Shaping a nanobody against a lipocalin-like protein

The target is a lipocalin-like domain-containing protein from Gammaproteobacteria, and the sequence used here may be just one domain of it. The site is a stretch of beta strands, where hydrophobic and charged side chains sit close together, plus the start of the chain. The binder is a nanobody, with three binding loops called CDR1, CDR2 and CDR3.

Target sequence: MSEKIDDFRFVHVSNTYSQNAEGQLVSQVNMKSETDMAVYGEVWSTLTFLQNYETPDAESGEVSFAGEAFHSDGTKTIGFQKGTWKKAGNHVWELEMVGKDSREGDLKTVSRISLETLIWEGSVFRL

Starting nanobody: EVQLQESGGGLVQAGGSLRLSCAASGSLSGVLYAGWYRQAPGKQREVVAVIFLGDSTEYVDSVKGRFTISRDNAKNTVYLQMNSLKPEDTAVYYCNVGGVGYGLSDEWGKGTLVTVSS

The two are predicted to dock like this:
């Protein structure tokens, strides 16, 4: 059963761009927690977006997450998520992802990222 | 800050149906999820159903196949259709909406009582 376990607000750190073997643009957006998360503490992460050259204005696409959480007791959590992004405004995207981490198990996140604010924010649910 | 108002509760016989409504005083634009929760006397509040921004839904096992969560963005309203009601569904039902950056983090309604008689 889905239970919300945390909320997050991540700030932008950097972007890296490449082209994969299928010719897609790979956008890696590095984000970190603005302040410590309740469950996860300090989080450093990368969102990876895949975009097709032929459709730069696509309304939706693939996104993935990889990251690590640094807890105050010195332990860490590693997590991965995959899902979809959808246009939600002028350079604003809504993300819906599922995945898992090494502490909480299976998860779902729903979130929004904005180029205007450079903020990625959302909520984490245990599945 | 958004205010939430639940309605549609009442007394119903086992096997009956009710539809709960959760009306928001302002726009739910930008809300990341909405949910229905319930609390029976002497018990902890539990999640019943959640609808996410992509319209995917999740349900507690005890209501799967019987309850349906939905939303109407034009009316800023979230619904819970409750079919095949059982006495153990008796509780105060609360709605909740969430979204960081909208003043909606952990906004709750006052609740609506559902009583299911055997």
């Amino acid at each position: 059963m889905s239970e919300k376990i945390d909320d997050f607000r991540f700030v932008h750190v950097s972007n890296t761009y490449s082209q994969n073997a299928e010719g897609q643009l790979v956008s890696q957006v590095n984000m970190k927690s603005e302040t410590d998360m309740a469950v996860y503490g300090e989080v450093w992460s990368t969102l990876t977006f895949l975009q097709n050259y032929e459709t730069p204005d696509a309304e939706s696409g693939e996104v993935s997450f990889a990251g690590e959480a640094f807890h105050s007791d010195g332990t860490k959590t590693i997590g991965f998520q995959k899902g979809t992004w959808k246009k939600a405004g002028n350079h604003v995207w809504e993300l819906e992802m599922v995945g898992k981490d090494s502490r909480e198990g299976d998860l779902k996140t729903v979130s929004r990222i904005s180029l205007e604010t450079l903020i990625w924010e959302g909520s984490v649910f245990r599945l | 800050e958004v205010q939430l108002q639940e309605s549609g509760g009442g007394l119903v016989q086992a096997g009956g149906s009710l539809r709960l409504s959760c009306a928001a005083s302002g726009s739910l634009s930008g809300v990341l999820y909405a949910g229905w929760y319930r609390q029976a006397p002497g018990k902890q509040r539990e999640v019943v159903a959640v609808i996410f921004l992509g319209d995917s839904t999740e349900y507690v096992d005890s209501v799967k196949g019987r309850f349906t969560i939905s939303r109407d963005n034009a009316k800023n309203t979230v619904y819970l259709q409750m079919n095949s009601l059982k006495p153990e569904d008796t509780a105060v039902y609360y709605c909740n909406v969430g979204g960081v950056g909208y003043g909606l983090s952990d906004e709750w309604g006052k609740g609506t009582l559902v009583t299911v008689s055997s």

Residues are numbered sequentially along each chain, not by an antibody scheme. Every structure and binding outcome here is computed, not measured. Each mutant carries one or more swaps in the nanobody and is compared with the baseline, the best design up to that point.

We begin with L32Q in CDR1, where the leucine rests against the target's V110, S111 and G122. When L32Q is introduced into the baseline, predicted binding declines sharply. The mutant has no reliable bound structure, so there are no new contacts to inspect. A polar amide is probably a poor substitute for a hydrocarbon side chain lying against a valine.

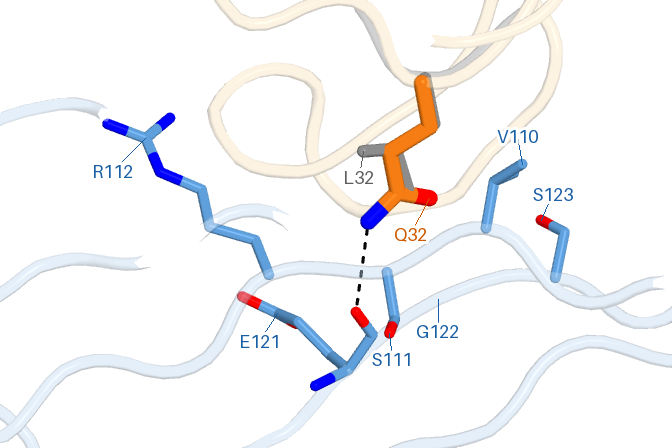
L32Q near target residues V110, S111 and G122, with the old side chain in gray, the new one in orange and the target's residues in blue. Here and below, any dashes link polar atoms that lie close in one sampled model; some don't hold up in repeat predictions, and the text doesn't count them.

L53F enlarges a CDR2 leucine that touches the target's E94 and V110. The prediction: binding holds steady. The phenylalanine keeps those neighbors and also reaches K86, L95 and E96 on the target. There seems to be room for a ring here, but covering more surface does not necessarily mean fitting it better. The leucine stays.

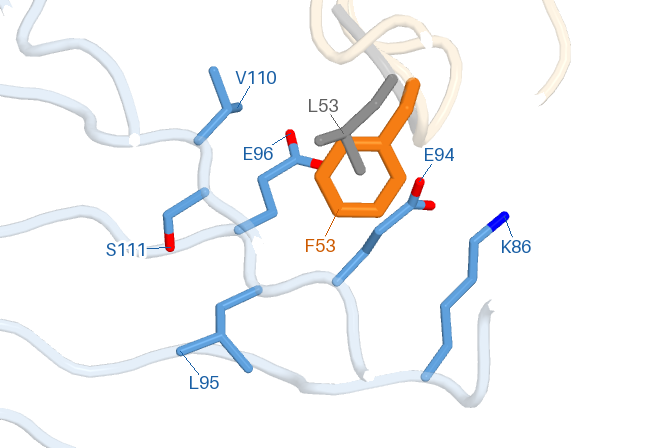
L53F with target residues K86, E94, L95, E96 and V110.

G30N adds a side chain to a CDR1 glycine whose backbone hydrogen-bonds to the target's R112. As a result of G30N, predicted affinity falls steeply, and the nanobody cannot be placed on the target with confidence. Asparagine may change the loop's preferred shape, though the contacts do not reveal the cause.

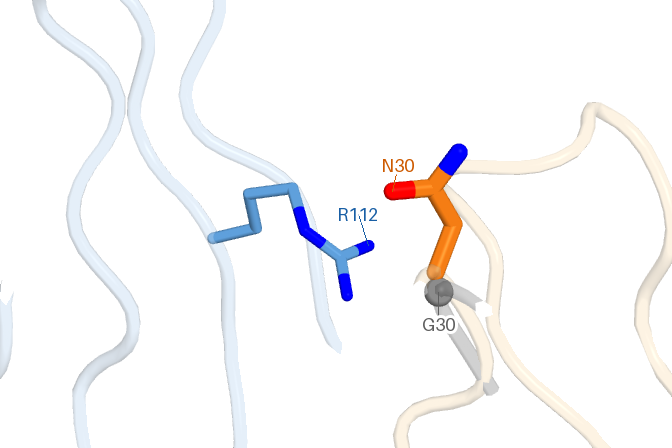
G30N beside the target's R112.

Y33S shrinks a CDR1 tyrosine that hydrogen-bonds to the target's K4 and lies against K4, S123 and F125. Swapped into the baseline, Y33S impairs predicted binding. The serine retains only the contact with F125. It still has a hydroxyl, but presumably lacks the length to reach K4 and the broad face to cover the surface in between.

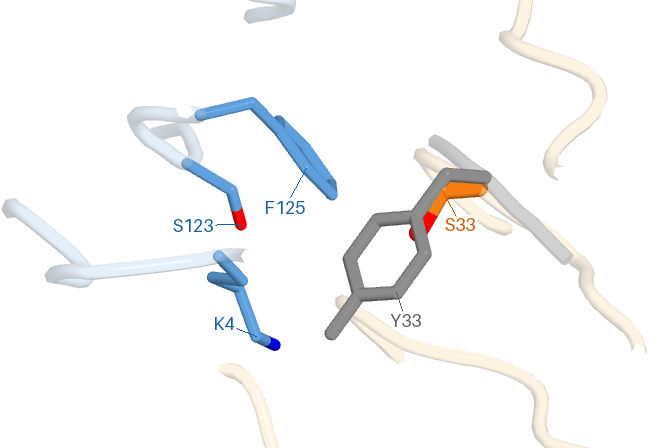
Y33S with target residues K4, S123 and F125.

F52E replaces a CDR2 phenylalanine that sits against the target's K108, V110 and F125. When this swap is introduced, modelled binding declines severely, and no dependable complex emerges. A glutamate might look like a partner for K108, but the other neighbors are hydrophobic. Trading a ring for a charge that is costly to strip of water probably outweighs any attraction.

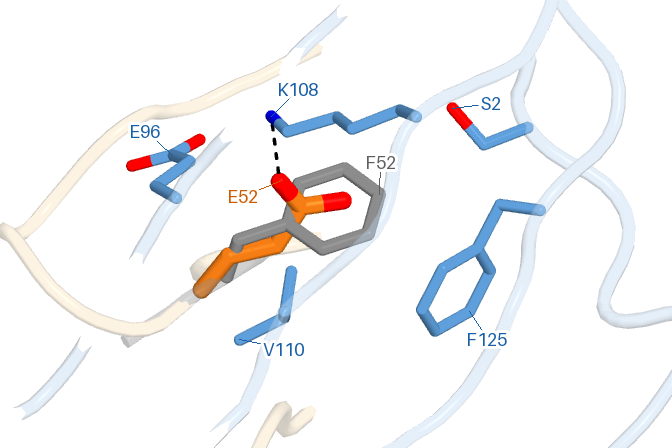
F52E with target residues K108, V110 and F125.

The next mutant combines L32R, L53T and Y59F. The leucines flank the target's V110, while Y59 in CDR2 only grazes the target's M1. The prediction: binding deteriorates sharply, with no trustworthy bound structure. The blame cannot be divided among the swaps, although an arginine at 32, close to the target's own R112, is a reasonable suspect given the glutamine result.

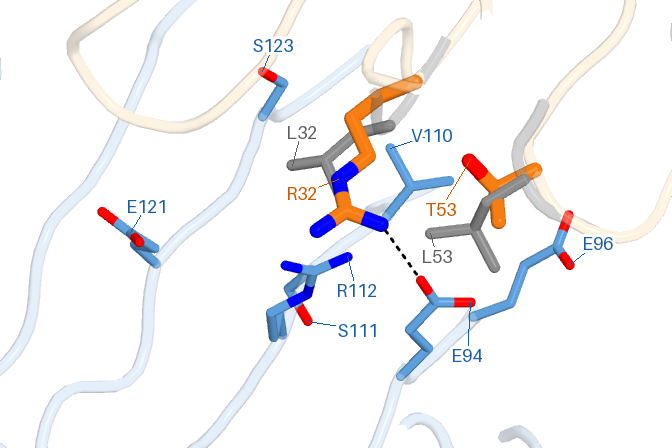
L32R and L53T with target residues E94, E96, V110, S111 and R112.

Y33P returns to the tyrosine that spans the target's K4, S123 and F125. As a result of Y33P, computed affinity drops a long way, and the binding position becomes uncertain. Like serine, proline gives up the aromatic ring. It also constrains the backbone and removes its amide hydrogen, which may be why it fares worse still.

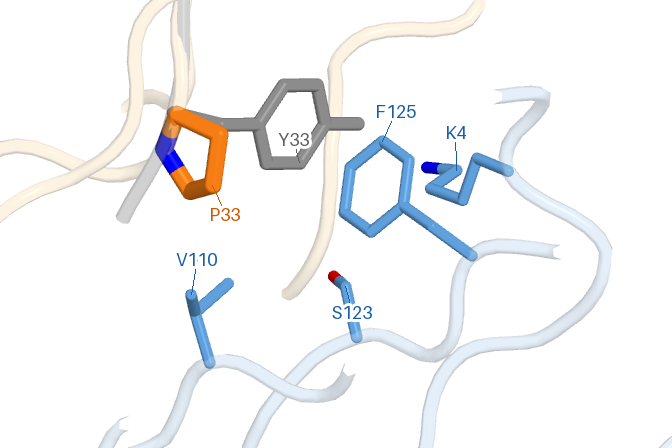
Y33P, laid onto the earlier design's pose, with target residues K4, V110, S123 and F125.

V50A trims a CDR2 valine in faint contact with the target's M1, S2 and F125. Swapped into the baseline, it does not appreciably alter predicted binding. The alanine just brushes M1. Elsewhere, the nanobody's E58 gains hydrogen bonds to the target's S2, while its S56 loses one to K108. The valine appears to contribute little, and the swap is not kept.

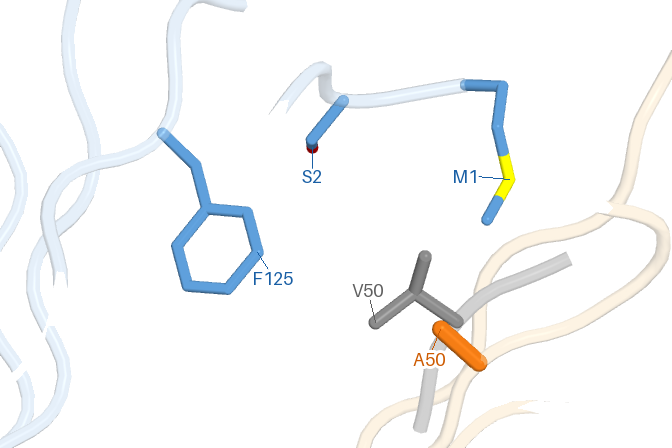
V50A with target residues M1, S2 and F125.

S56T adds a methyl group to a CDR2 serine that hydrogen-bonds to the target's E96 and K108. When S56T is introduced, predicted binding stays about level. Threonine makes the same bonds, and the nanobody's E58 picks up one to the backbone of the target's S2. Keeping the hydroxyl probably makes the two residues interchangeable. The baseline retains its serine.

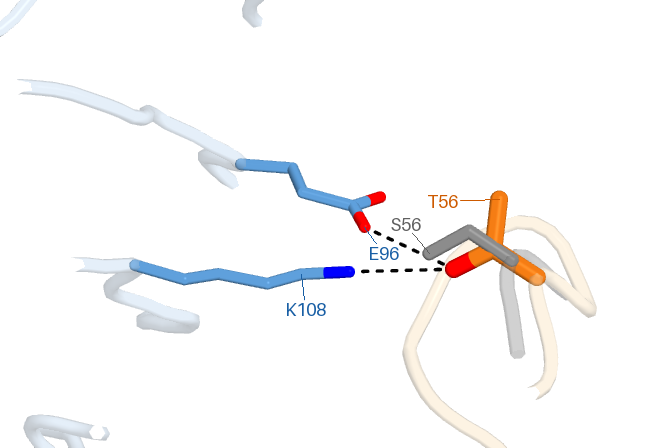
S56T with target residues E96 and K108.

L32I, Y59I and Y102V arrive together. L32 lies against the target's V110, S111 and G122, Y59 skims M1, and Y102 in CDR3 leans on R112. The prediction: binding deteriorates greatly, and the complex cannot be modelled with confidence. No single swap can be held responsible. One possibility is that position 32 is sensitive to shape, since isoleucine is about as hydrophobic as leucine but branches closer to the backbone.

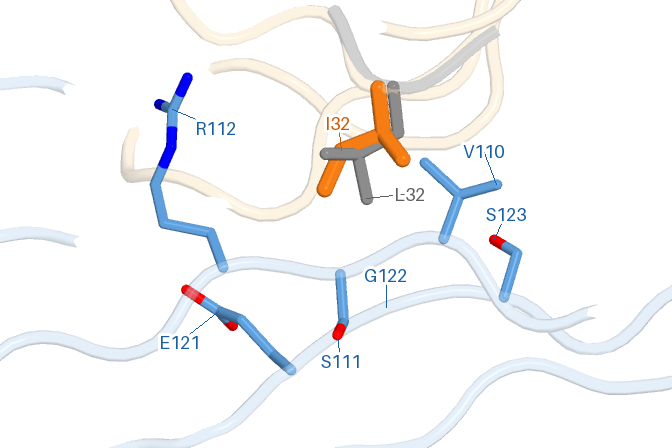
L32I with target residues V110, S111, R112 and G122.

E58D shortens a CDR2 glutamate that touches the target's S2 and L127. As a result of E58D, predicted affinity increases substantially, and this mutant becomes the baseline. The aspartate leaves L127, sits against M1 and S2, and hydrogen-bonds to both the side chain and backbone of S2. The nanobody's V50 and F52 also settle against M1 and S2, respectively. Glutamate made similar bonds in the V50A mutant with no predicted benefit, so the advantage may lie in making them with a shorter, less flexible side chain.

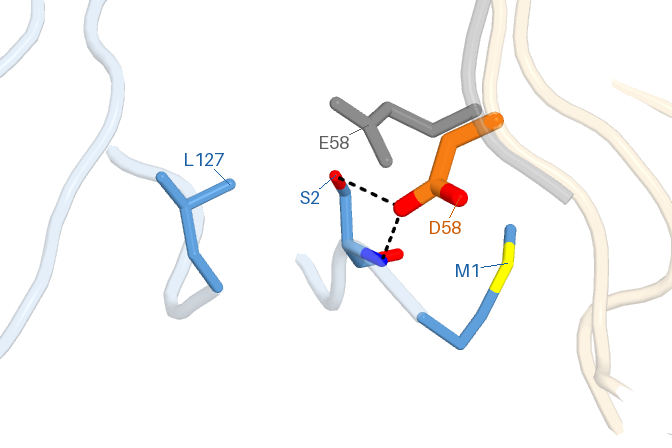
E58D with target residues M1, S2 and L127.

D58V replaces that aspartate, with its hydrogen bonds to the target's S2, by a nonpolar residue of similar size. Swapped into the new baseline, D58V badly impairs predicted binding. Valine still touches S2 but cannot form those bonds, and the supporting contacts from the nanobody's V50 and F52 disappear. Being short is apparently not enough: the position also seems to need a hydrogen-bond acceptor.

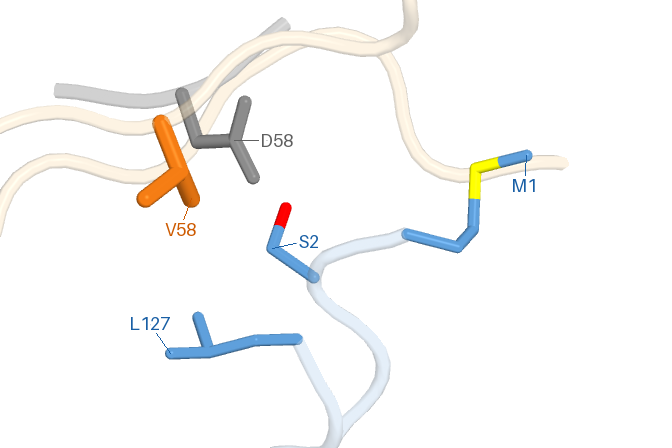
D58V with target residues M1, S2 and L127.

Next come G54L, V100A and Y102G. G54 in CDR2 makes a backbone hydrogen bond to the target's E96, while V100 and Y102 in CDR3 have no consistent contact in the current baseline. When the trio is introduced, predicted binding improves, and all three swaps are carried forward.

L54 keeps the backbone bond and lays its side chain against the target's K86 and E96. A100 remains out of contact, and G102 just grazes R112. The nanobody's G103 gains a backbone hydrogen bond to R112 and its L32 now touches that arginine, while its D106 loses a salt bridge to the target's K4. Leucine may usefully cover the hydrocarbon stems of charged residues, or a slimmer CDR3 may sit better, but this mutant cannot separate the two ideas.

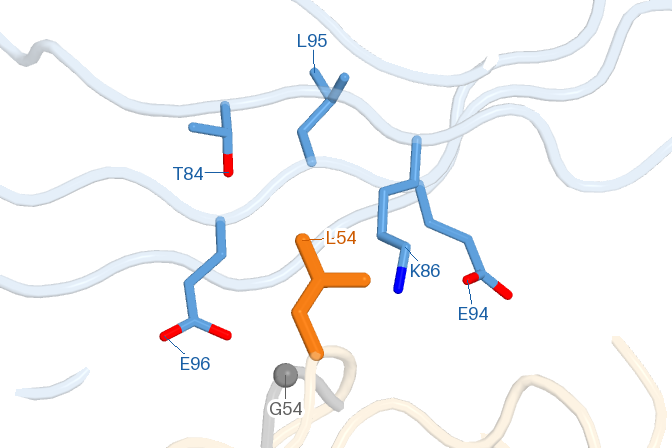
G54L with target residues T84, K86, E94, L95 and E96.

G30K, V31W and Y33F all fall in CDR1. G30 bonds through its backbone to the target's R112, V31 lightly touches the same residue, and Y33 hydrogen-bonds to K4. The prediction: binding deteriorates, and the swaps are dropped. K30 preserves the backbone bond, so glycine is not essential for it, and W31 adds little contact. F33 still lies against the target's K4 and F125 but loses the hydrogen bond and the contact with S123. The nanobody's L32 also slips off V110. The missing hydroxyl could matter, though it is not tested alone.

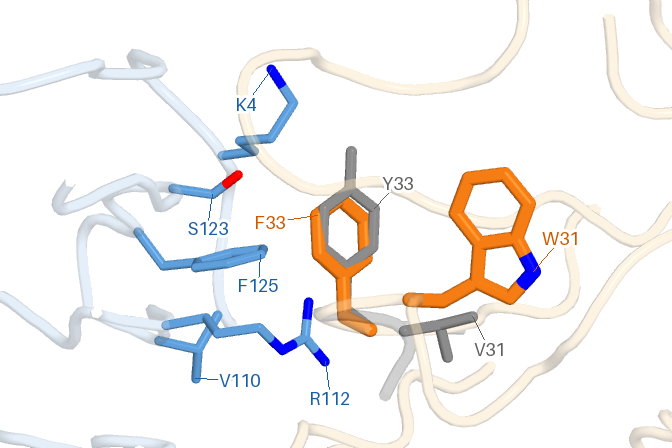
Y33F and V31W with target residues K4, V110, R112, S123 and F125.

L104V shortens a CDR3 leucine that, in this baseline, rests on the target's E121 and G122. As a result of L104V, expected affinity decreases. The valine makes no lasting contact, and the nanobody's G99 and G103 lose their backbone hydrogen bonds to the target's R112. The salt bridge from its D106 to K4 returns without making up the difference. Leucine's reach probably helps hold the whole loop against the target.

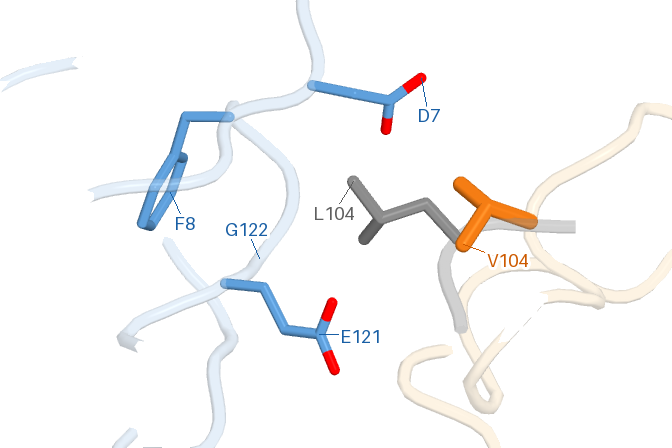
L104V with target residues E121 and G122.

Y59L changes the CDR2 tyrosine that only skims the target's M1. Swapped into the baseline, it leaves predicted binding essentially unchanged and is not adopted. The leucine's contact is just as faint. This suggests a peripheral position, and makes the swaps at 59 less likely culprits in the earlier combinations.

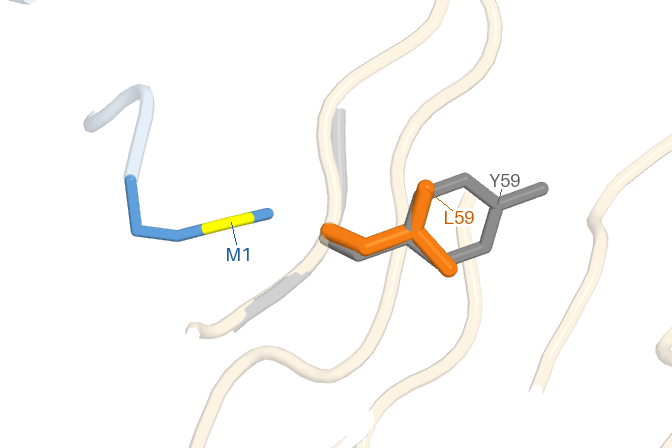
Y59L beside the target's M1.

L32V shortens the CDR1 leucine, which now touches the target's V110, S111, R112 and G122. When L32V is introduced, predicted binding declines steeply. Valine holds on to V110 and S111 but falls short of R112 and G122, and the nanobody's G99 and G103 again lose their bonds to R112. Taken with the glutamine result, this suggests that the position needs both a hydrophobic side chain and leucine's reach.

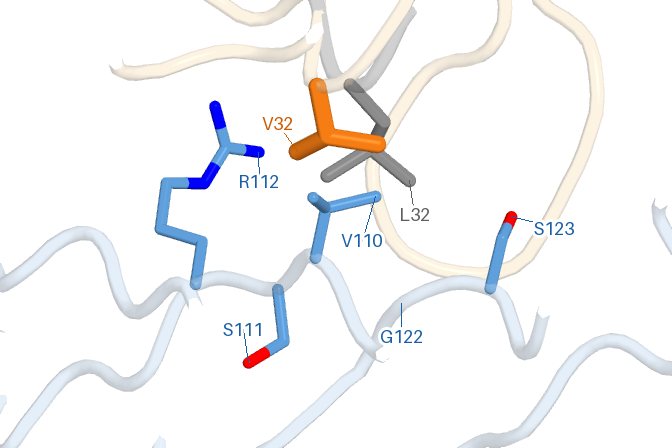
L32V with target residues V110, S111, R112 and G122.

L53I moves the branch point of the CDR2 leucine, currently against the target's E94, V110 and S111. The prediction: binding improves, and the swap is kept. Isoleucine retains E94 and V110 and trades S111 for E96 and R112. Next door, the nanobody's L54 extends onto the target's E94 and L95, and its D55 gains a backbone hydrogen bond to E96. Since the larger phenylalanine brought no predicted gain in an earlier baseline, the benefit probably comes from shape, with isoleucine seating this part of the loop more snugly.

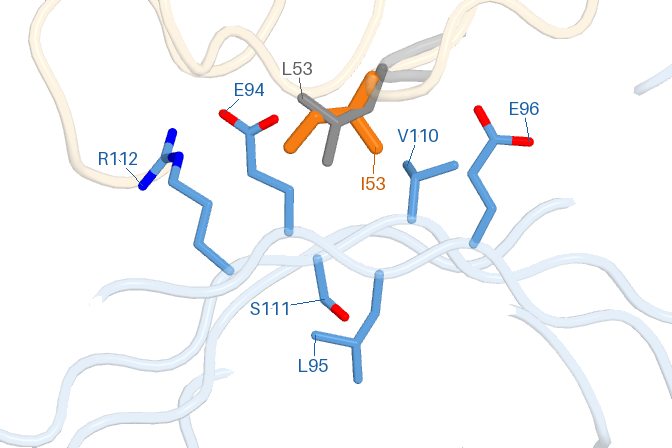
L53I with target residues E94, E96, V110 and R112.

That mutant is the best design overall, carrying L53I, G54L, E58D, V100A and Y102G. It is predicted to bind far better than the starting nanobody, and its interface is modelled with confidence.

Final nanobody: EVQLQESGGGLVQAGGSLRLSCAASGSLSGVLYAGWYRQAPGKQREVVAVIFILDSTDYVDSVKGRFTISRDNAKNTVYLQMNSLKPEDTAVYYCNVGGAGGGLSDEWGKGTLVTVSS

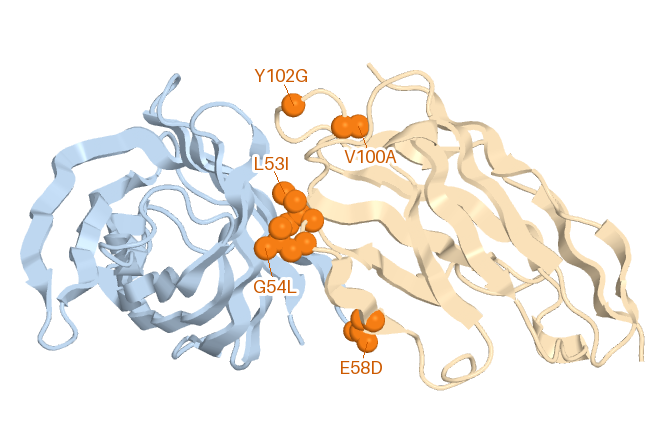
The whole final complex, with the target in pale blue, the nanobody in pale orange and the side chains that differ from the start as orange spheres.

So what does this target want? The predictions favor a hydrophobic center over its V110 and F125, supplied by the nanobody's L32, Y33 and F52, with the tyrosine also hydrogen-bonding to the target's K4. Beside that center, they favor isoleucine at 53, along the target's E94 and E96, and leucine at 104, reaching E121 and G122. Leucine at 54 and small residues at 100 and 102 are supported only as a group.

Around the edges, the predictions favor well-placed polar groups: aspartate at nanobody position 58 for the target's S2, serine or threonine at 56 for E96 and K108, and backbone contacts to R112 from G30 and G103. Positions 50 and 59 look tolerant. The changes to avoid are a polar or shorter residue at 32, a charge in place of the ring at 52, loss of the ring at 33, asparagine at 30, and valine at 58 or 104.